# Mutating an antibody against glycine cleavage system H protein

The target is bacterial glycine cleavage system H protein: MSDKKINYASDRKYAESHEWVKMEGDLAVIGISDYAQDQLGDVVFVELPAVGTTIEAGKAFGVVESVKAASDVFAPISGKVEAINEKLTTAPETVNKDSLGEGWFIKVRPSNSAEMNKLLDAATYQKKIEAGEIH

The starting antibody Fv, with its heavy and light chains each numbered sequentially: VH: QVQLQESGPGLVKPSQTLSLTCSFSGFSLSTHHTAIGWIRQPSGKGLEWLAHIFGLGSTIYNPSLKSRLTISKDTSKNQVSLKITSVTAADTAVYFCAHMLRESSKGGYWGQGTLVTVSS VL: DIQMTQSTSSLSASVGDRVTITCRASQSISNYLNWYQQKPGKAVKLLIYYASNLQSGVPSRFSGSGSGTDYTLTISSLQQEDFATYFCQQLISWPPTFGQGTKLEIK

A model of the two together, with the target as the first chain:
């Protein structure tokens, strides 16, 4: 939809591939940005890893499918999956409605804390999108 | 070439647990974009989806049967298992496993089915 | 859940006939619609995916069309081996749901 204002929540970090990471205690909560869900359109399916899976930064950990296409979702950090959002398997449109909150994907125990330092803050992420440096 | 084969007990008594195995080849159920589902068909009736398990480990169940179903995989054996607890005559059906994905160009392969009869 | 309706449960036809089988979804499924062929004792065979794409190895006499909620499978010139039951199935979202089937019988 054209002129919808994108929410770039500042309480988390972002990957250039549009995943966000927000620390909640010892766990990193991961989802996709409001920009990403807007670009995807209606989300109809989300595939998530099993609890206990090890994910590695830069590698796909899941799939998001919209009416337009399927997109891989890449791990912004490495770690062990401790929880998955089961709601997304029955109500994938939650990603469109609240990608920054109820639409979270996985919770991960990080294995390399330095990886957070490679992620973008909200201001930098927003600038790169608005400058066309990432799509 | 993707191939799937169901195996099951043939006959199960009411109230027992029905266990089914899907043996497959032609792909590994350990990556994204792979999945195995179970579908059943009572005699002379339509197809009813039961459960799915995905290569990354996600599972989804038919909500009307969810409390009775467990799907699991053993990737080292290329097998998927389905358990159905507390069976009744209504669970008598031919049971199929299938490589089924929303991105249909990679899916659409089914086994030939195995008949399970629930009878005392 | 998205209900799939095949209004015709049984259809009689002769070899050489043009046959159409219809399927209606209870809401738009954006062409995420498959057609399957089922014969007793055999694996279910995918014929058409994404409403109109012919699966590899399926004869070109099979075709699919439609959009939104209304979809059609067409067999342009019926062959002896085409007598079977045909199911539509949506998978725009989970759970997948199937039409009740249309049994195609020899006249």
């Amino acid at each position: 939809m054209s002129d919808k204002k994108i929410n770039y929540a500042s309480d988390r970090k972002y990957a250039e591939s549009h995943e966000w990471v927000k620390m909640e205690g010892d766990l990193a909560v991961i989802g996709i940005s409001d920009y990403a869900q807007d670009q995807l359109g209606d989300v109809v399916f989300v595939e998530l890893p099993a609890v206990g899976t090890t994910i590695e930064a830069g590698k796909a950990f899941g799939v998001v499918e919209s009416v337009k296409a399927a997109s891989d979702v890449f791990a912004p950090i490495s770690g062990k999956v401790e929880a998955i959002n089961e709601k997304l398997t029955t109500a994938p449109e939650t990603v469109n409605k609240d990608s920054l909150g109820e639409g979270w994907f996985i919770k991960v125990r990080p294995s390399n804390s330095a990886e957070m330092n490679k992620l973008l803050d909200a201001a930098t992420y927003q600038k790169k999108i608005e400058a066309g440096e990432i799509h | 070439q993707v191939q799937l084969q169901e195996s099951g007990p043939g006959l199960v008594k009411p109230s027992q647990t029905l266990s089914l195995t899907c043996s497959f080849s032609g792909f590994s159920l350990s990556t994204h974009h792979t999945a195995i589902g179970w579908i059943r068909q009572p005699s002379g009736k339509g197809l009813e989806w039961l459960a799915h398990i995905f290569g990354l480990g996600s599972t989804i169940y038919n909500p009307s049967l969810k409390s009775r179903l467990t799907i699991s995989k053993d990737t080292s054996k290329n097998q998927v298992s389905l358990k159905i607890t507390s069976v009744t005559a209504a669970d008598t059906a031919v049971y199929f496993c299938a490589h089924m994905l929303r991105e249909s160009s990679k899916g659409g392969y089914w086994g030939q089915g195995t008949l399970v009869t629930v009878s005392s | 859940d998205i209900q799939m309706t095949q209004s015709t449960s049984s259809l009689s036809a002769s070899v050489g006939d043009r046959v159409t089988i219809t399927c209606r979804a209870s809401q738009s499924i954006s062409n995420y619609l498959n057609w399957y062929q089922q014969k007793p004792g055999k694996a279910v065979k995918l014929l058409i995916y994404y409403a109109s794409n012919l699966q590899s190895g399926v004869p070109s006499r099979f075709s699919g069309s439609g959009s939104g909620t209304d979809y059609t499978l067409t067999i342009s010139s019926l062959q002896q081996e085409d007598f079977a039951t045909y199911f539509c199935q949506q998978l725009i979202s989970w759970p997948p749901t199937f039409g009740q089937g249309t049994k195609l019988e020899i006249k």

All structures and binding outcomes described here are computed predictions, not measurements.

1. Heavy R102, in CDR-H3, lies against target E65, forms a salt bridge with it and hydrogen-bonds to the backbone of target S66. What does heavy R102Y do? Prediction: The variant ranks far lower than the starting design, which remains the baseline. No reliable binding pose emerges, so the tyrosine's contacts are unknown. A neutral ring cannot form a salt bridge, and the loss of that charge pairing is a likely cause.

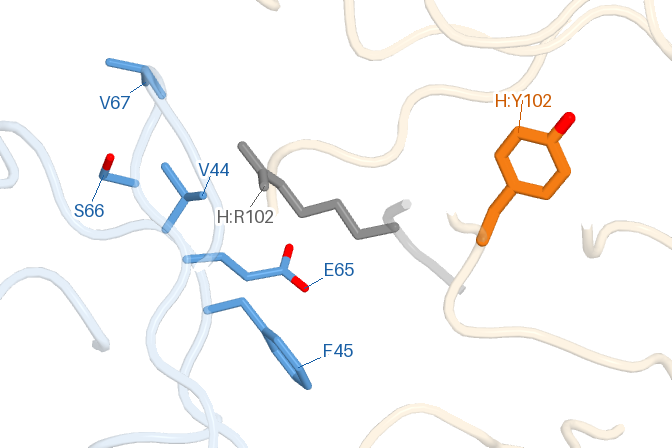
Heavy R102Y laid onto the starting pose, with the old side chain gray, the new one orange and target V44, F45, E65, S66 and V67 blue. Each close-up shows one of several predicted models, with close polar atoms joined by dashes; the discussion ignores those that don't recur across predictions.

2. Heavy H33, in CDR-H1, rests on target V63 and hydrogen-bonds to target D72, while light I92, in CDR-L3, grazes target V44 and V67. How does heavy H33G + light I92L fare? Prediction: The pair is expected to be very harmful, and the baseline stays. The complex cannot be modelled with confidence. Glycine removes the side chain that reaches target D72, and leucine shifts a branch point, but their effects cannot be separated here.

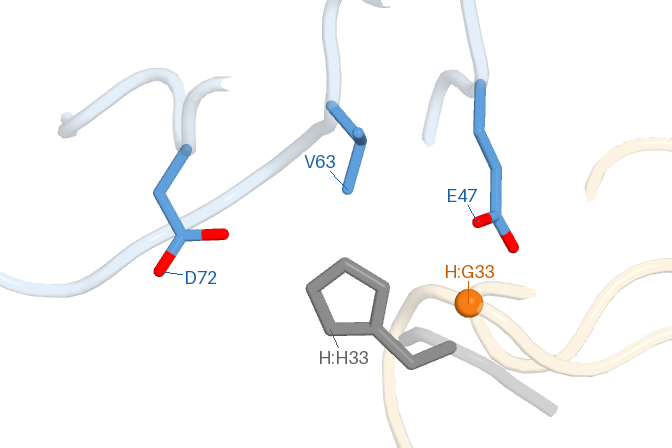
Heavy H33G beside target E47, V63 and D72.

3. Heavy S58, in CDR-H2, hydrogen-bonds to the backbone of target L48 through both its backbone and its side chain. Heavy E103, in CDR-H3, only brushes target A70. What comes of heavy S58Q + heavy E103R? Prediction: This design ranks far higher and becomes the baseline. Heavy Q58 gives up the backbone-to-backbone bond, but its side chain bonds to the target L48 backbone and to target T89. Heavy R103 bonds to the backbone of target S66 and V67. Elsewhere, heavy H33 replaces heavy L56 in making a backbone bond to target E47, heavy R102 trades its bond to target S66 for contact with target F45, and light Y32 meets target V44. Longer reach and a charge reversal near acidic target E65 may both contribute.

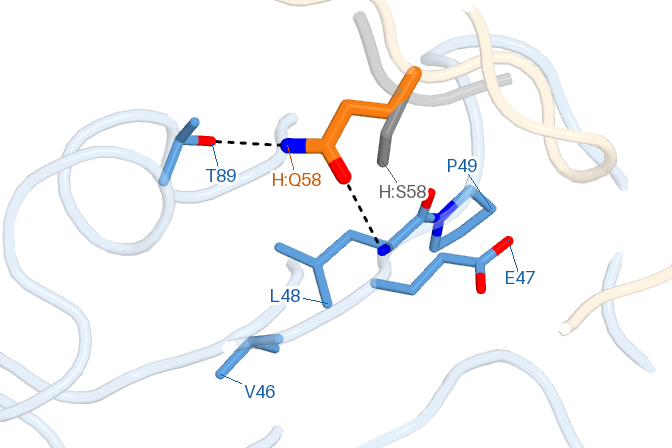
Heavy S58Q with target V46, E47, L48, P49 and T89.

4. Heavy R103 now hydrogen-bonds to the target's loop backbone at S66 and V67. What happens with the shorter polar side chain of heavy R103N? Prediction: It ranks far lower, so arginine stays. The asparagine makes only glancing contact with target E65. Heavy R102 gains contact with target V44, but packing is lost between heavy L56 and target E47, and between light Y32 and target E65. Asparagine can donate hydrogen bonds, yet it probably lacks the reach and charge that suit this site.

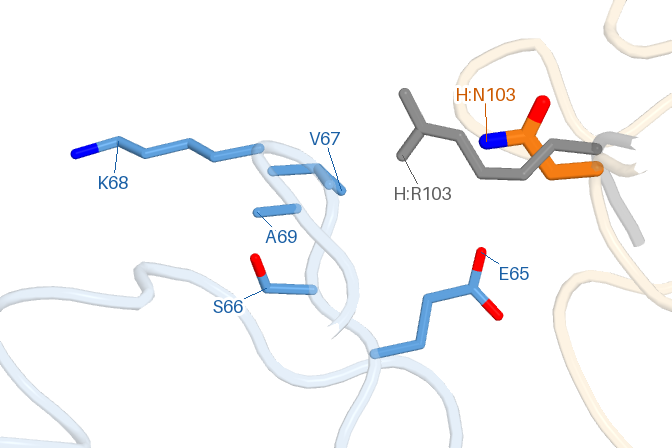
Heavy R103N next to target E65, S66, V67, K68 and A69.

5. Heavy H32, in CDR-H1, sits against target V63 and D72 and hydrogen-bonds to the latter. Where does heavy H32P rank? Prediction: Lower than the baseline, so it is dropped. Proline only skims target E47, V63 and D72, and heavy L56 loses its backbone bond with target A50. The compact ring seems to offer too little packing surface, and it may also constrain the loop.

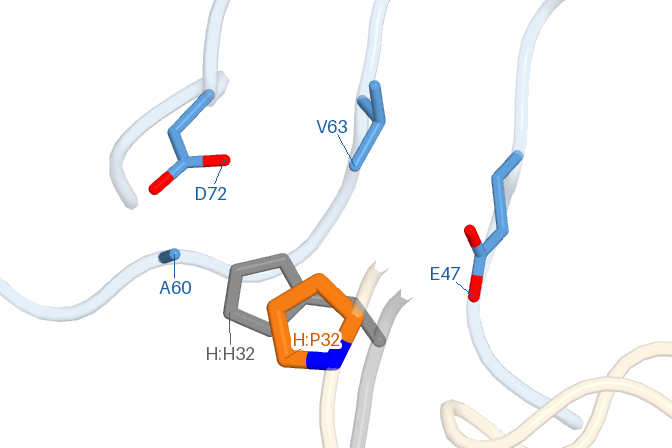
Heavy H32P among target E47, A60, V63 and D72.

6. Heavy L56, in CDR-H2, contacts target E47 and G62 and shares a backbone hydrogen bond with target A50. Heavy R102 leans on target F45 and pairs with target E65. What is the effect of heavy L56F + heavy R102L? Prediction: The combination is predicted to be very harmful and is set aside. It yields no dependable pose. Leucine cannot keep the salt bridge, which echoes step 1, although the bulkier phenylalanine could also be responsible.

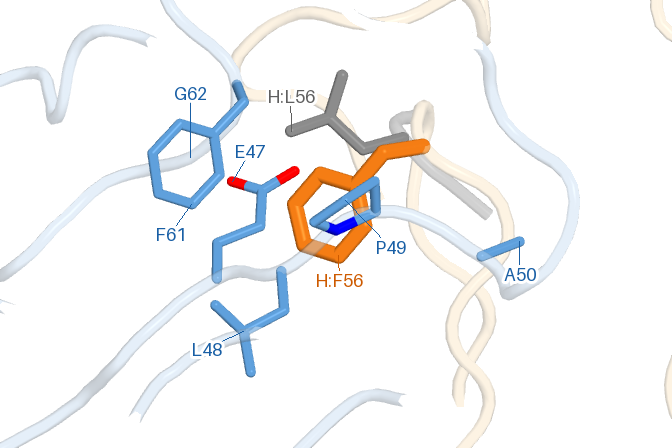
Heavy L56F laid onto the baseline pose, with target E47, L48, P49, A50, F61 and G62.

7. Heavy I60, in CDR-H2, touches the target's helical residue T89, and light W94, in CDR-L3, lies against target F45 and T89. How does heavy I60L + light W94S compare? Prediction: It ranks lower, and neither mutation is kept. Leucine still touches target T89, whereas serine has no lasting contact with the target. Heavy R103 gains packing against target E65 and light Y50 bonds to the target V67 backbone, without making up the difference. Losing the broad tryptophan ring is a plausible cause, though that change is not tested alone.

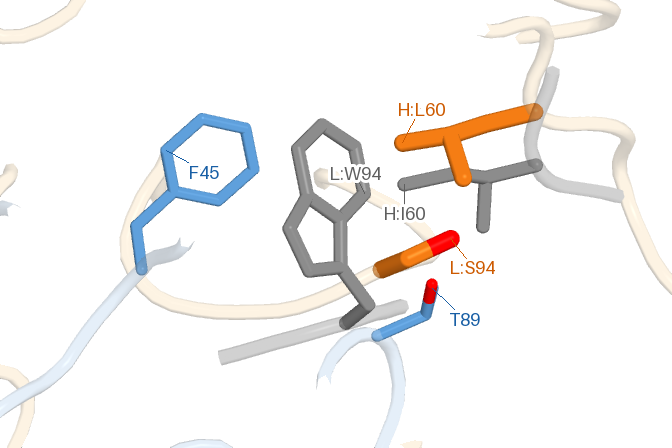
Heavy I60L + light W94S with target F45 and T89.

8. Heavy F54, in CDR-H2, lies across F45 and E47 on a target strand. What does the larger ring of heavy F54W bring? Prediction: A far lower rank, leaving the baseline as it is. With no trustworthy pose, there are no new contacts to explain the drop. One possibility is that the space beside the strand is too tight for tryptophan.

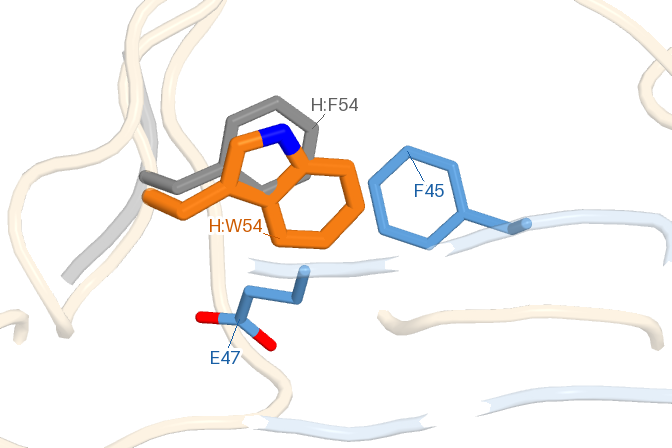
Heavy F54W beside target F45 and E47.

9. Heavy R103 donates hydrogen bonds to the backbone of target S66 and V67. How does an aromatic replacement, heavy R103W, perform? Prediction: The mutation is predicted to be very harmful, and arginine is retained. Tryptophan spreads over target E65, K68, A69 and A70 but makes none of those bonds. Light Y32 also loses its packing and hydrogen bond with target E65, and heavy H33 loses its backbone bond to target E47. Added surface contact appears to be a poor exchange for these polar interactions.

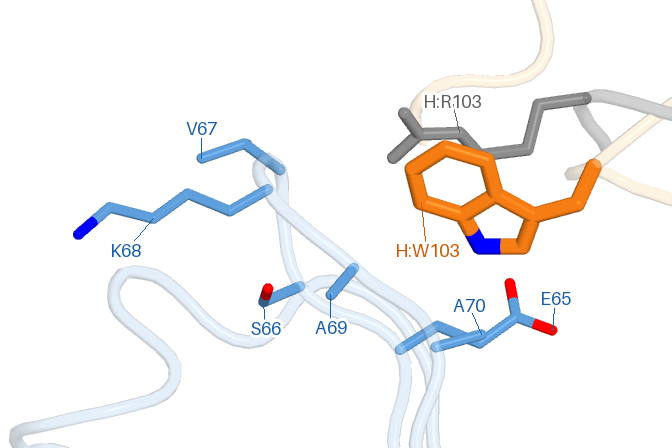
Heavy R103W with target E65, S66, V67, K68, A69 and A70.

10. The ring of heavy F54 contacts both target F45 and target E47. What if heavy F54V makes this side chain smaller? Prediction: The design ranks far lower, so phenylalanine stays. Valine keeps the contact with target E47 but no longer reaches target F45. Together with step 8, this suggests a site that selects for size and shape, where a phenyl ring reaches its aromatic partner without crowding it.

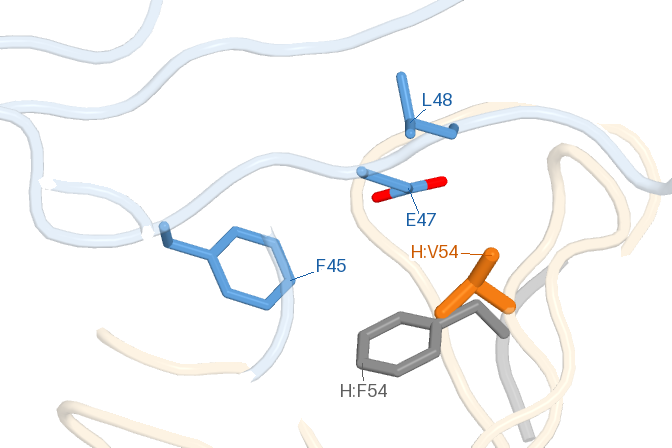
Heavy F54V near target F45, E47 and L48.

11. In the current baseline, light I92 nestles against target V44. What follows from light I92S? Prediction: This change is expected to be very harmful and is not carried forward. The antibody cannot be placed on the target with confidence. A small polar serine is presumably a poor partner for the greasy valine, and since the mutation comes alone, this modest-looking position appears to matter.

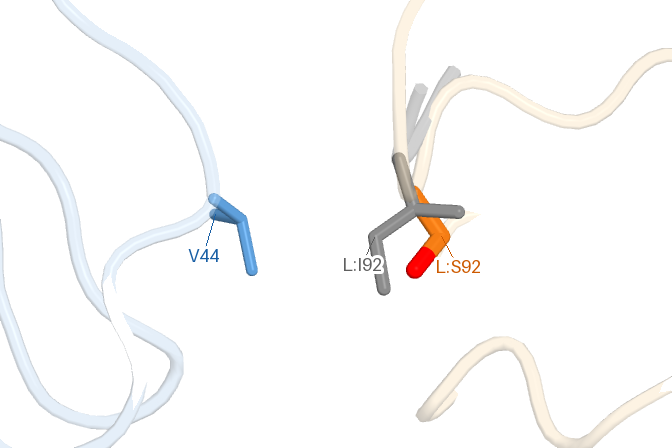
Light I92S next to target V44.

12. Heavy T34, in CDR-H1, scarcely reaches target E47, while heavy R103 bonds to the backbone of target S66 and V67. Where does heavy T34H + heavy R103M land? Prediction: Far lower than the baseline, which is unchanged. No convincing pose is found. Methionine is long but has neither arginine's charge nor its hydrogen-bond donors, which fits steps 4 and 9. The larger histidine may carry a cost of its own.

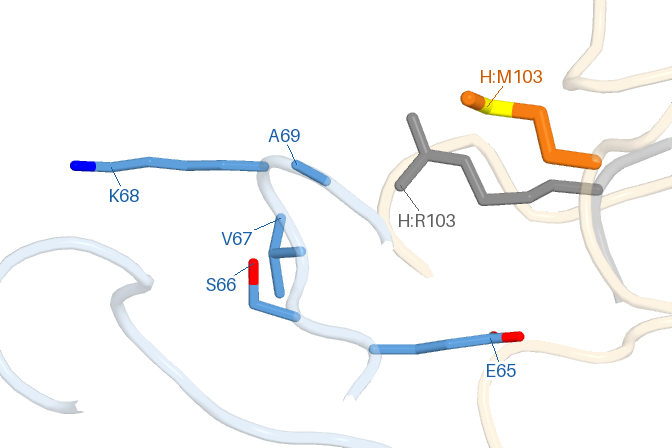
Heavy R103M alongside target E65, S66, V67, K68 and A69.

13. Heavy H33 rests on target V63, hydrogen-bonds to target D72 and uses its backbone to bond to target E47. What does heavy H33R change? Prediction: It is predicted to be helpful and joins the baseline. Arginine preserves the contacts with target E47 and V63 and forms a salt bridge with target D72. Heavy R103 loses its bond to target S66, and light Y32 its packing against target V44. A full positive charge beside the aspartate probably outweighs those losses, since histidine is mostly uncharged at neutral pH.

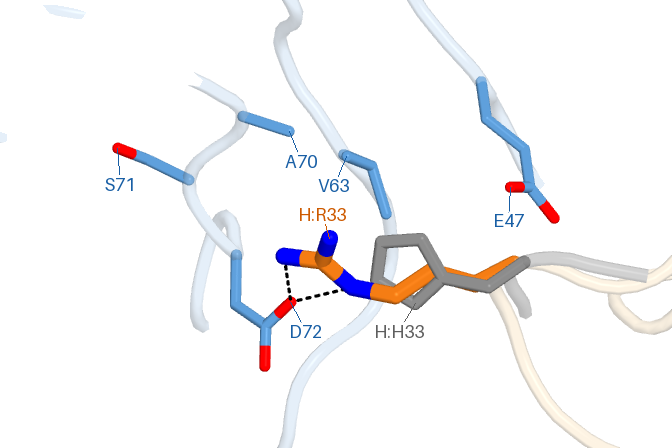
Heavy H33R with target E47, V63, A70, S71 and D72.

14. Heavy L56 now sits against target P49 and keeps its backbone bond with target A50. Heavy R102 contacts target F45 and E65, forming a salt bridge with the latter. How does heavy L56I + heavy R102Y turn out? Prediction: The pair ranks far lower and is discarded. Its binding pose is too uncertain to interpret. Heavy R102Y alone has a similar outcome in step 1, so the missing charge could be explanation enough, and the effect of isoleucine remains open.

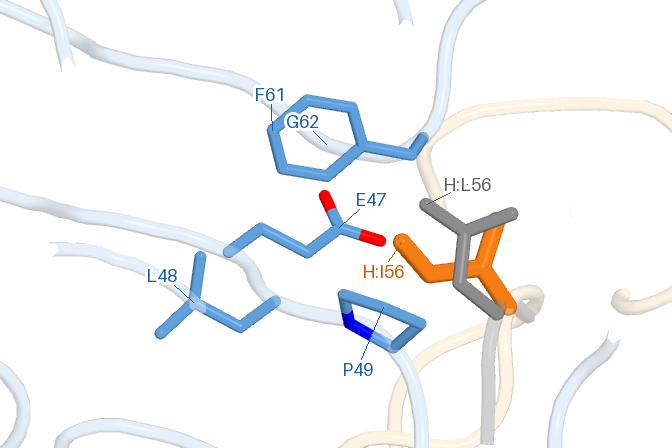
Heavy L56I among target E47, L48, P49, F61 and G62.

15. Heavy H32 still touches target V63 and D72, with a hydrogen bond to the aspartate. What is the result of the nonpolar substitution heavy H32L? Prediction: It ranks higher and becomes the baseline. Leucine leaves target D72 and settles against target E47, A60, F61, G62 and V63, while heavy Q58 loses its bond to target T89. Broader packing likely more than repays the lost hydrogen bonds. Proline in step 5 also gives up the bond to target D72, but offers no such packing in return.

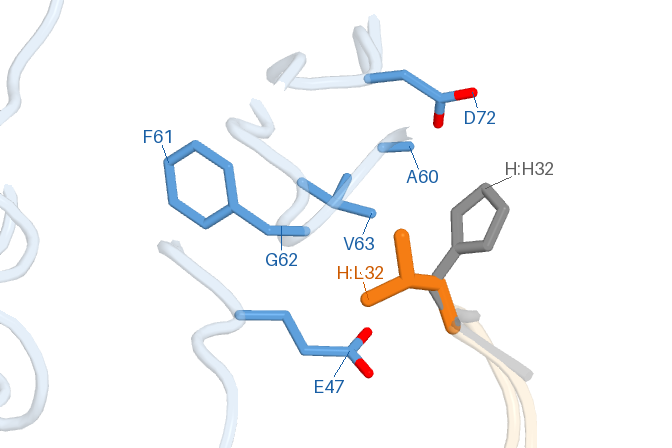
Heavy H32L with target E47, A60, F61, G62, V63 and D72.

The best design overall carries H32L + H33R + S58Q + E103R, all on the heavy chain. It ranks far higher than the start, and its interface is predicted with confidence.

Its sequence is: VH: QVQLQESGPGLVKPSQTLSLTCSFSGFSLSTLRTAIGWIRQPSGKGLEWLAHIFGLGQTIYNPSLKSRLTISKDTSKNQVSLKITSVTAADTAVYFCAHMLRRSSKGGYWGQGTLVTVSS VL: DIQMTQSTSSLSASVGDRVTITCRASQSISNYLNWYQQKPGKAVKLLIYYASNLQSGVPSRFSGSGSGTDYTLTISSLQQEDFATYFCQQLISWPPTFGQGTKLEIK

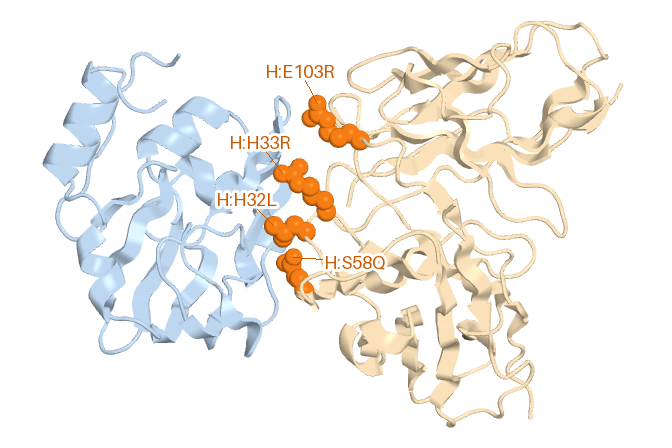
The whole final complex, with the target pale blue, the antibody pale orange and the side chains that differ from the start as orange spheres.

What does this target want from a binder? The predictions favor long, positively charged side chains near its acidic residues. Heavy R33 pairs with target D72 and heavy R102 with target E65, while heavy R103 reaches the nearby loop backbone at target V67. Glutamine at heavy 58 supplies a hydrogen bond to the target L48 backbone, although its benefit is never separated from that of heavy R103.

Around these polar contacts, the predictions favor well-fitted hydrophobic groups. Target F45 is met by heavy F54, heavy I60 and light W94, as well as heavy R102. Light I92 and light Y32 cover target V44, with the tyrosine also bonding to target E65 and the target S66 backbone. Heavy L32 lies along target A60 to V63, and heavy L56 rests on target P49 while its backbone pairs with target A50.

The clearest changes to avoid are tyrosine at heavy 102, asparagine or tryptophan at heavy 103, valine or tryptophan at heavy 54, proline at heavy 32 and serine at light 92. Glycine at heavy 33 and serine at light 94 also look unfavorable, but appear only alongside other mutations. Overall, predicted binding is best when arginines serve the target's acidic sites and exposed loop backbone, and nonpolar side chains of suitable size cover target V44, F45 and V63.